Fitting an antibody to the surface of YoeB

A glutamate, the middle one of three in a row, sits on a loop of the bacterial endoribonuclease YoeB. That acidic loop and the residues around it are the target here, and the binder is an antibody Fv made of heavy chain (HC) and light chain (LC) variable domains.

The target sequence: MGFRLVFSKQALKDARKLEQASLDRKAKKLLKILSENPFQNPPPYETLVGDLTGKYSRRINIHHRLVYKVLEEESTVIVFRMWTHYE

The starting antibody: VH: QVQLVQSGAEVKKPGSSVKVSCKASGYTFNRGVISWVRQAPGQGLEYLGYINPGLGNTNYNDKFKGRVTITADKSTSTAYMELSSLRSEDTAVYYCARTFVTPSGESKNVWGQGTMVTVSS VL: DVVMTQSPLSLPVTLGQPASISCRSSQSLQLIENLNLNYWFQQRPGQSPRRLIYKASNRDSGVPDRFSGSGSGTDFTLKISRVEAEDVGVYYCMQDVEFPQTFGQGTKLEIK

Backbone model:
């Protein structure tokens, strides 16, 4: 209801990988949360720093994270990645 | 039709505070953000910050170093911007603006009429 | 903060002729392929700003089709295909890629 999801080309590829590996259930649940309230806590999210400043991360599983940016004035969430683990 | 109606002009002394109101009508108050932008006489536009009334979060331009407070009252569909410790350089027209996105992805942007704030001794 | 630089700052134009305003940002406004967070506003004399273009090239509803936006990355352009008397005012570009939003200096369009 609240936010439109927009996916990068890489995020779409990541989503297909998760589905093919049958690892997509948590990702779908998190995406629904983002569309309703991208700042909902719990589940927790991390504010990213460095080259990723302005972006957020939520854990999909022990290996993969959902990386996104919130454009509040546009009521839009940009999803950048969901297959990668970064540190 | 979405409209934003602001409170009237104010004359203030240095060191005081001003609180400008922005009443929204026409579309749901809880969707999108309400932003505040100012324009000094003969100058360009300067962004102050925003509130998301539906989520309750705010963000402020660090340039104002905590002198700006933005609030909203959902029961009256009204946003407020308070600027404290006023200086002569704060003399400007203050605008509220609202941005929201339709289900089809179309972006809408509406501005209030502006509120002149004059800071002089 | 992202710096937005407009040119020209003053733009006298003959009625019916085209006008072009450029805007350069100090960093890329492109978040993903084909998504550039550049916006254009018009401020007629004595009025509030009015948004004309969002996300580099989308016209707001009610904006005449003689207005068009283009560009990507750091370079953006607002074009008016045939200037009319009602187009007199100041035009601002803006970015929303990094908080706070920042505006260009403005381009004053006048009829010669």
């Amino acid at each position: 209801m609240g936010f439109r999801l927009v996916f990068s080309k890489q995020a779409l590829k990541d989503a297909r990988k998760l589905e093919q590996a049958s690892l997509d259930r948590k990702a779908k649940k998190l995406l629904k949360i983002l569309s309703e309230n991208p700042f909902q806590n719990p589940p927790p999210y991390e504010t990213l720093v460095g080259d990723l400043t302005g972006k957020y991360s939520r854990r999909i599983n022990i290996h993969h994270r959902l990386v996104y940016k919130v454009l509040e004035e546009e009521s839009t969430v940009i999803v950048f990645r969901m297959w990668t683990h970064y540190e | 039709q979405v409209q934003l109606v602001q409170s009237g002009a104010e004359v203030k002394k240095p060191g005081s505070s001003v609180k400008v109101s922005c009443k929204a009508s026409g579309y749901t108050f809880n969707r999108g953000v309400i932003s505040w932008v100012r324009q000094a006489p003969g100058q360009g536009l300067e962004y102050l910050g925003y509130i998301n009334p539906g989520l309750g979060n705010t963000n402020y331009n660090d340039k104002f170093k905590g002198r700006v407070t933005i609030t909203a009252d959902k029961s009256t569909s009204t946003a407020y911007m308070e600027l404290s410790s006023l200086r002569s350089e704060d003399t400007a027209v203050y605008y509220c603006a609202r941005t929201f996105v339709t289900p089809s992805g179309e972006s809408k942007n509406v501005w209030g009429q502006g509120t002149m704030v004059t800071v002089s001794s | 903060d992202v710096v937005m630089t407009q040119s020209p700052l003053s733009l006298p134009v003959t009625l019916g002729q085209p006008a072009s305003i450029s805007c350069r940002s100090s960093q890329s406004l492109q978040l993903i392929e084909n998504l550039n967070l550049n916006y254009w506003f018009q401020q007629r004399p004595g009025q509030s700003p009015r948004r004309l273009i969002y996300k580099a090239s989308n016209r707001d509803s009610g904006v005449p089709d003689r207005f068009s936006g283009s560009g990507s990355g750091t370079d953006f352009t607002l074009k008016i295909s045939r200037v009319e008397a009602e187009d007199v005012g100041v035009y601002y570009c803006m970015q929303d890629v990094e908080f706070p939003q920042t505006f260009g200096q403005g381009t004053k369009l006048e009829i010669k």

All structures and binding effects described here are computed, and none has been checked by experiment. Antibody residues are marked HC or LC and numbered sequentially along each chain, not by an antibody numbering scheme.

At the start, the HC makes most of the contacts with target Glu72 and Glu73, and both chains reach target Glu74. CDR-H2 also meets target Phe3 and Phe39, while CDR-L1 lies across strands bearing target Leu71, Ile78 and Phe80. Each mutant is compared with the parent sequence, meaning the best design so far.

HC Arg31→Ala, in CDR-H1, leaves predicted affinity about the same. The arginine only grazes target Met1, and alanine makes no lasting contact, so there is apparently little to lose. The parent sequence stays.

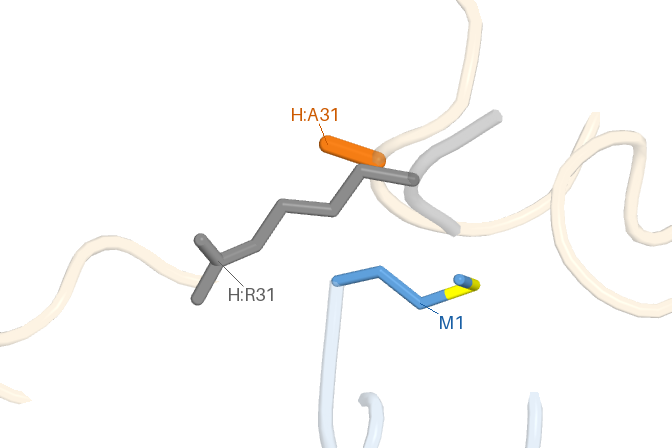
HC Arg31→Ala near target Met1, with the old side chain in gray, the new one in orange and the target in blue. Only one of the repeated predictions is pictured each time, with dashes for its possible hydrogen bonds; the text counts only contacts that most of the models share.

HC Leu55→Ser, in CDR-H2, is predicted to weaken binding and is dropped. Leucine rests against target Phe3, Asn37 and Phe39, a largely aromatic patch that a small polar side chain probably covers poorly. The mutant cannot be placed reliably on the target, so its contacts are unknown.

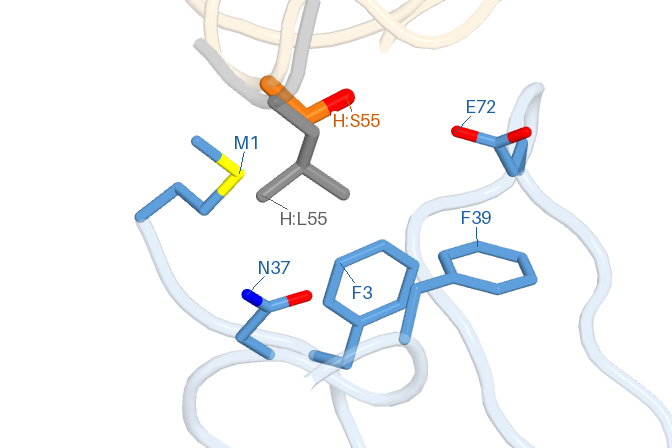
HC Leu55→Ser with target Phe3, Asn37 and Phe39.

With HC Ser35→Met, in CDR-H1, the prediction hardly moves. Serine hydrogen-bonds to target Glu73, whereas methionine lies against the same residue. The added packing may roughly offset the lost bond, and serine is retained.

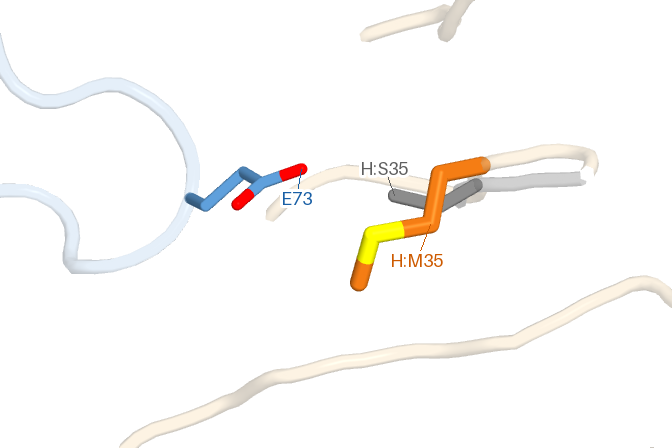
HC Ser35→Met beside target Glu73.

The LC Ile32→Pro mutant, in CDR-L1, is less likely to bind, by the model. Isoleucine fits against target Ser8, Ile78 and Phe80, and the proline version has no dependable modeled position. Proline offers less hydrophobic reach and constrains the backbone, either of which could explain the loss. Isoleucine stays.

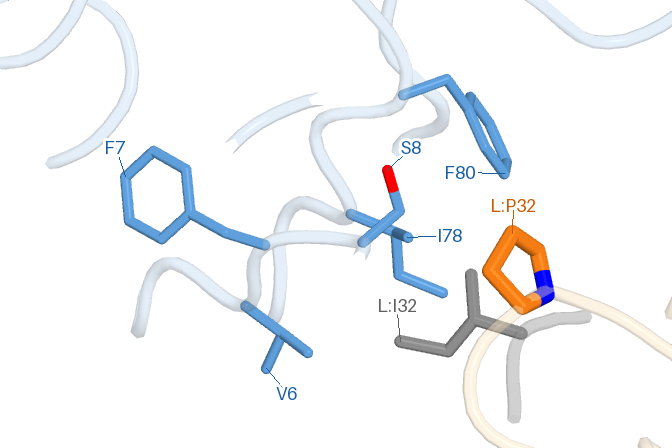
LC Ile32→Pro with target Ser8, Ile78 and Phe80.

HC Asn57→Met, in CDR-H2, makes little difference to predicted affinity and is not kept. Asparagine's hydrogen bond to target Glu72 gives way to methionine's contact with target Phe39, and LC Leu31 picks up target Phe80. This looks like an even trade of polar contact for nonpolar contact.

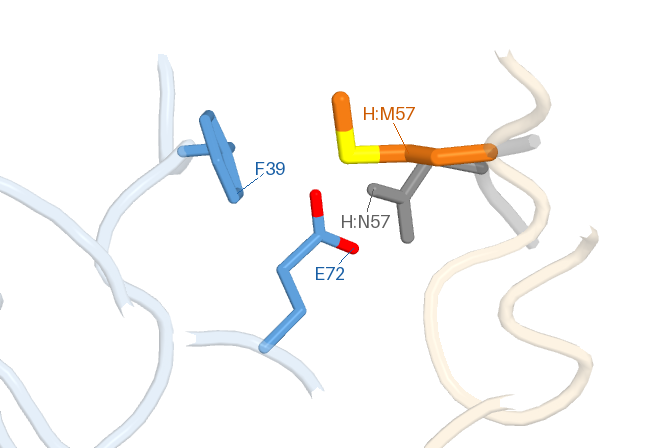
HC Asn57→Met with target Phe39 and Glu72.

In CDR-H3, HC Ser107→Leu leaves predicted binding level. Serine hydrogen-bonds to target Glu74, and leucine leans on that residue instead. The hydrogen bond seems replaceable, but the parent sequence is unchanged.

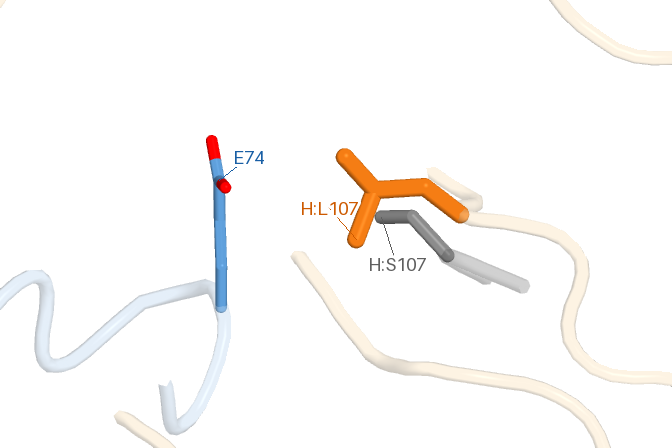
HC Ser107→Leu beside target Glu74.

With LC Glu33→Pro, in CDR-L1, predicted affinity falls. Glutamate lies against target Lys9, on a helix, and forms a salt bridge with it. The model cannot settle on a placement for the mutant. Proline removes the charge and may also distort the loop, so the cause is uncertain. The swap is discarded.

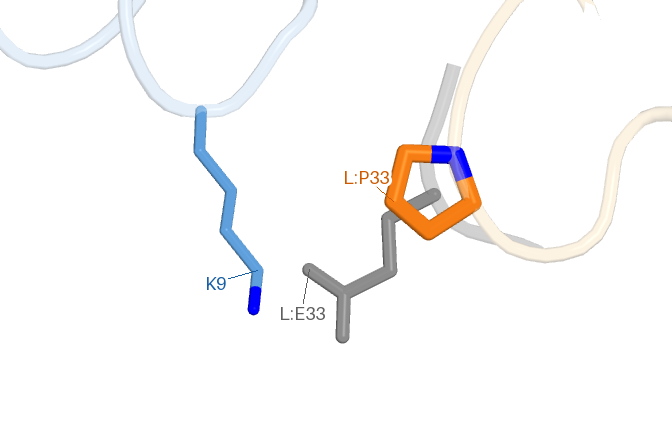
LC Glu33→Pro beside target Lys9.

HC Val33→Ser, in CDR-H1, is predicted to weaken binding, so valine remains. Valine sits against target Glu72 and Glu73, while the serine mutant yields no trustworthy arrangement. Glutamate has a hydrocarbon stem beneath its charged tip, and a compact nonpolar residue may suit those stems better than serine does.

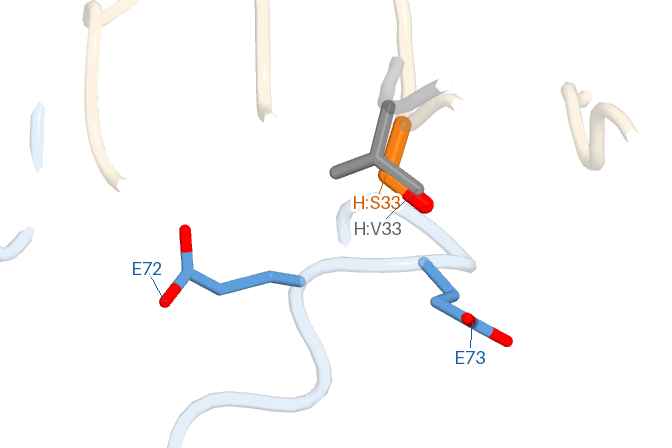
HC Val33→Ser with target Glu72 and Glu73.

With HC Asn57→Arg, in CDR-H2, predicted affinity rises sharply. Where asparagine offers a hydrogen bond to target Glu72, arginine forms a salt bridge with it and lies against both Glu72 and target Phe39. HC Thr99 loses its contact with target Glu73. Since methionine also reaches Phe39 without benefit, the charge pairing is the likely source of the gain. This mutant becomes the parent sequence.

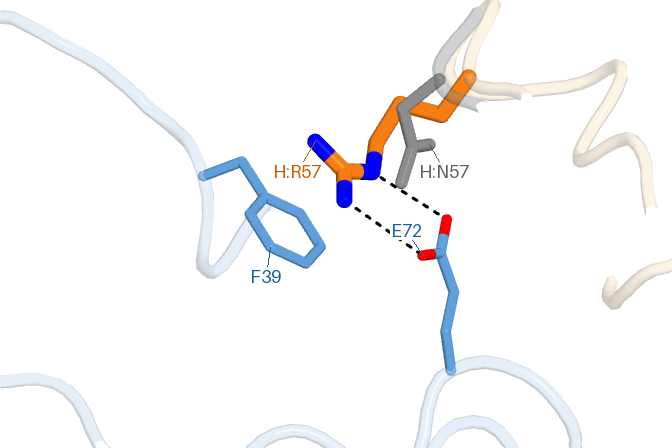
HC Asn57→Arg with target Phe39 and Glu72.

LC Gln101→Arg, in CDR-L3, is predicted to strengthen binding. Glutamine hydrogen-bonds to target Glu73, whereas arginine presses against it and forms salt bridges with both Glu73 and target Glu74. Meanwhile, Glu74 loses a hydrogen bond from LC Tyr39 and a salt bridge from LC Lys55. A positive charge next to the acidic loop apparently outweighs those losses, and the swap is carried forward.

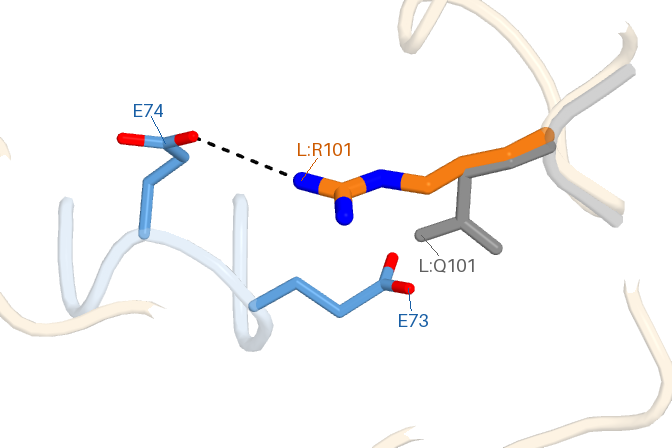
LC Gln101→Arg with target Glu73 and Glu74.

The LC Asp96→Leu mutant, also in CDR-L3, is more likely to bind, by the model. Aspartate holds a negative charge close to target Glu73 and Glu74, and leucine replaces it with an uncharged surface touching both. Relief of repulsion and better packing could each contribute. LC Arg101 gives up its packing against Glu73 and its bridge to Glu74, but keeps its bridge to Glu73. The leucine joins both arginines in the parent sequence.

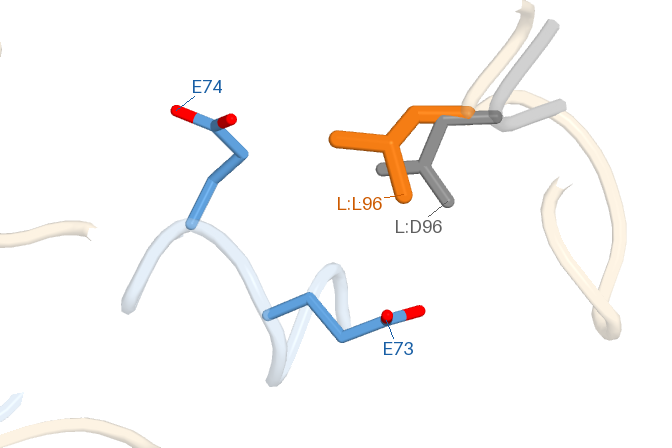
LC Asp96→Leu with target Glu73 and Glu74.

With HC Arg57→Tyr, in CDR-H2, predicted affinity falls steeply. Tyrosine still meets target Phe39 but cannot form the salt bridge to target Glu72, and HC Asn52 also stops packing against that glutamate. This supports the inference that charge matters more here than bulk. Arginine is retained.

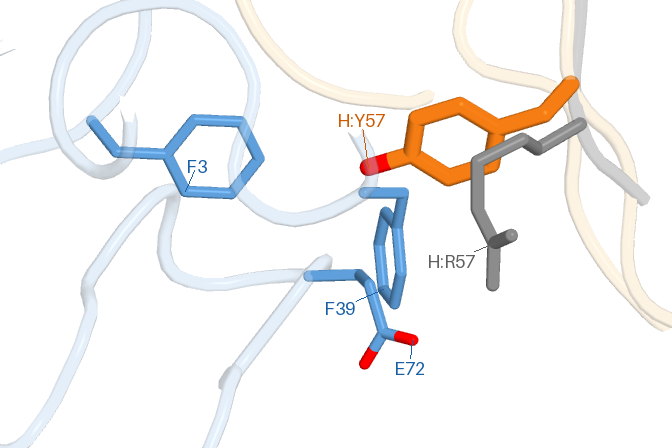
HC Arg57→Tyr with target Phe3, Phe39 and Glu72.

HC Gly105→Leu, in CDR-H3, has no clear effect on predicted binding. Glycine has no stable contact with the target, and leucine just brushes target Arg4. HC Arg31 gains a hydrogen bond to the backbone of target Met1, but neither addition seems to count for much, and the swap is left out.

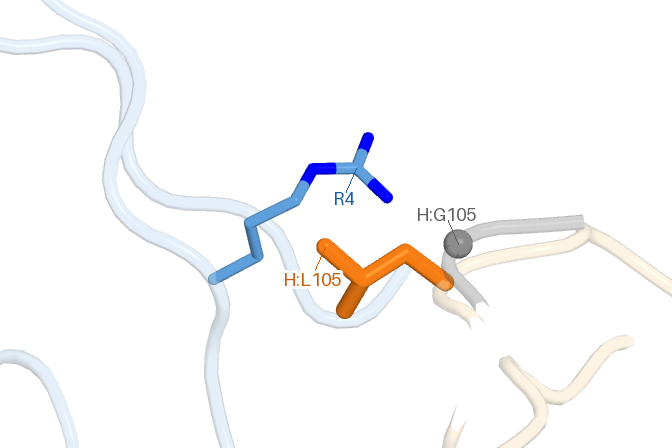
HC Gly105→Leu near target Arg4.

The HC Ser107→Ala mutant is about as likely to bind as the parent sequence, by the model. In this background the CDR-H3 serine only skims target Glu74, and alanine loses even that contact. As with leucine, the hydroxyl appears dispensable, though serine stays.

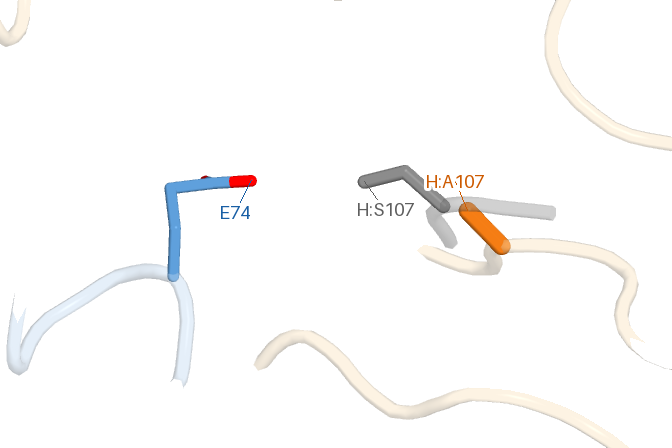
HC Ser107→Ala near target Glu74.

After HC Arg31→Ser, in CDR-H1, predicted affinity holds steady. Arginine now rests against target Met1, and serine scarcely reaches it. Contact with this end of the target seems to add little, and the swap is not adopted.

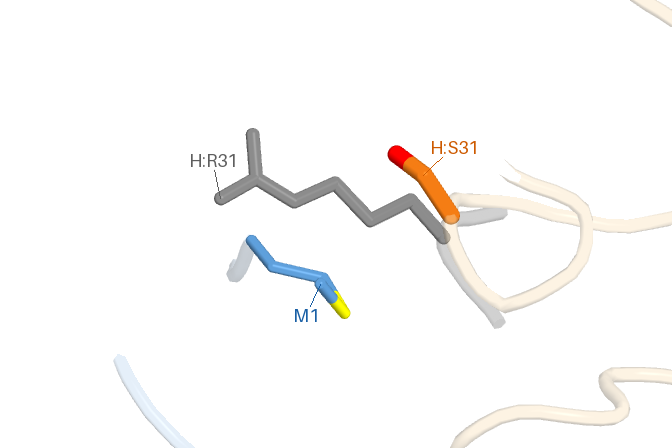
HC Arg31→Ser near target Met1.

LC Glu33→Asp, in CDR-L1, is predicted to leave binding much as it is. In the current parent sequence, glutamate lies against target Lys9 and hydrogen-bonds to its backbone. The shorter aspartate keeps the packing and makes a salt bridge instead. Either acid seems to serve, and glutamate remains.

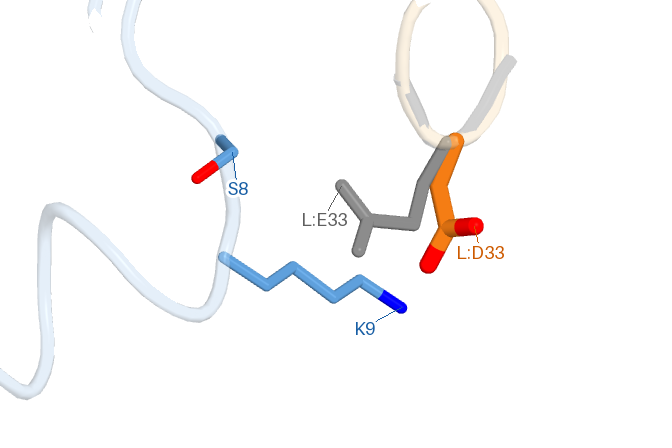
LC Glu33→Asp with target Ser8 and Lys9.

HC Arg31→Gln leaves predicted affinity essentially unchanged and is not kept. Glutamine makes only glancing contact with target Met1, where arginine lies against it. Together with alanine and serine, it suggests that this CDR-H1 position is tolerant.

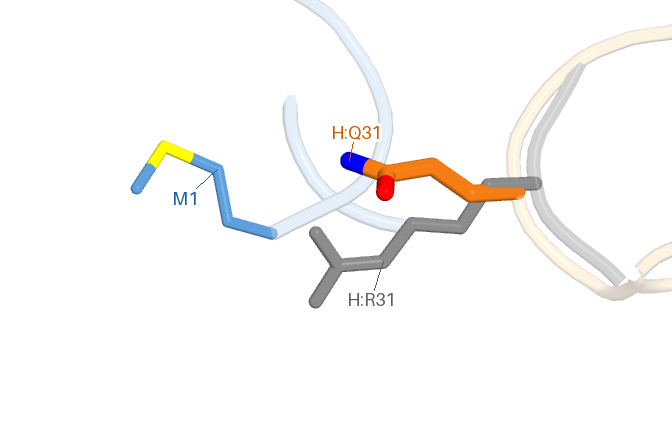
HC Arg31→Gln near target Met1.

The best design overall carries HC Asn57→Arg, LC Gln101→Arg and LC Asp96→Leu. It is predicted to bind far better than the starting antibody, and its interface is modeled with confidence.

Its sequence: VH: QVQLVQSGAEVKKPGSSVKVSCKASGYTFNRGVISWVRQAPGQGLEYLGYINPGLGRTNYNDKFKGRVTITADKSTSTAYMELSSLRSEDTAVYYCARTFVTPSGESKNVWGQGTMVTVSS VL: DVVMTQSPLSLPVTLGQPASISCRSSQSLQLIENLNLNYWFQQRPGQSPRRLIYKASNRDSGVPDRFSGSGSGTDFTLKISRVEAEDVGVYYCMQLVEFPRTFGQGTKLEIK

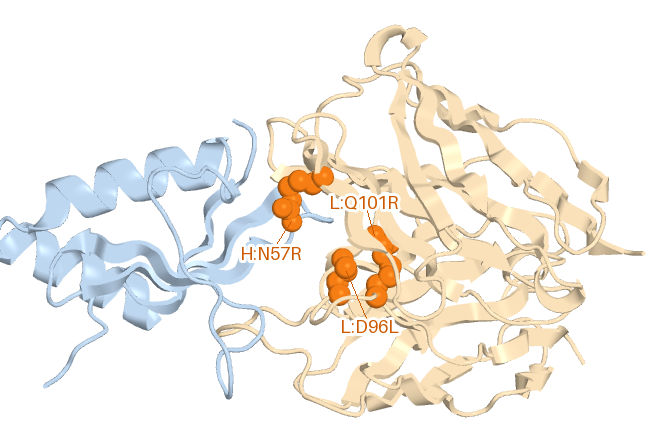
The whole final complex, with the target in pale blue, the antibody in pale orange and side chains that differ from the start as orange spheres.

Against this face of YoeB, the predictions favor a binder that complements the acidic loop. That means arginine at HC 57, pairing with target Glu72 while lying against target Phe39, and arginine at LC 101, pairing with target Glu73. They also favor nonpolar side chains against the loop's glutamates, with valine at HC 33 and leucine at LC 96. HC Tyr47, HC Tyr50 and HC Asn52 add modeled hydrogen bonds to the loop, although no swap tests them.

Around the loop, the predictions favor leucine at HC 55 by target Phe3, isoleucine at LC 32 over target Ile78 and Phe80, and either acid at LC 33 beside target Lys9. HC positions 31, 35, 105 and 107 tolerate the swaps tried. The choices to avoid, by the model, are a negative charge at LC 96, an uncharged replacement for HC Arg57, serine at HC 33 or HC 55, and proline at LC 32 or LC 33.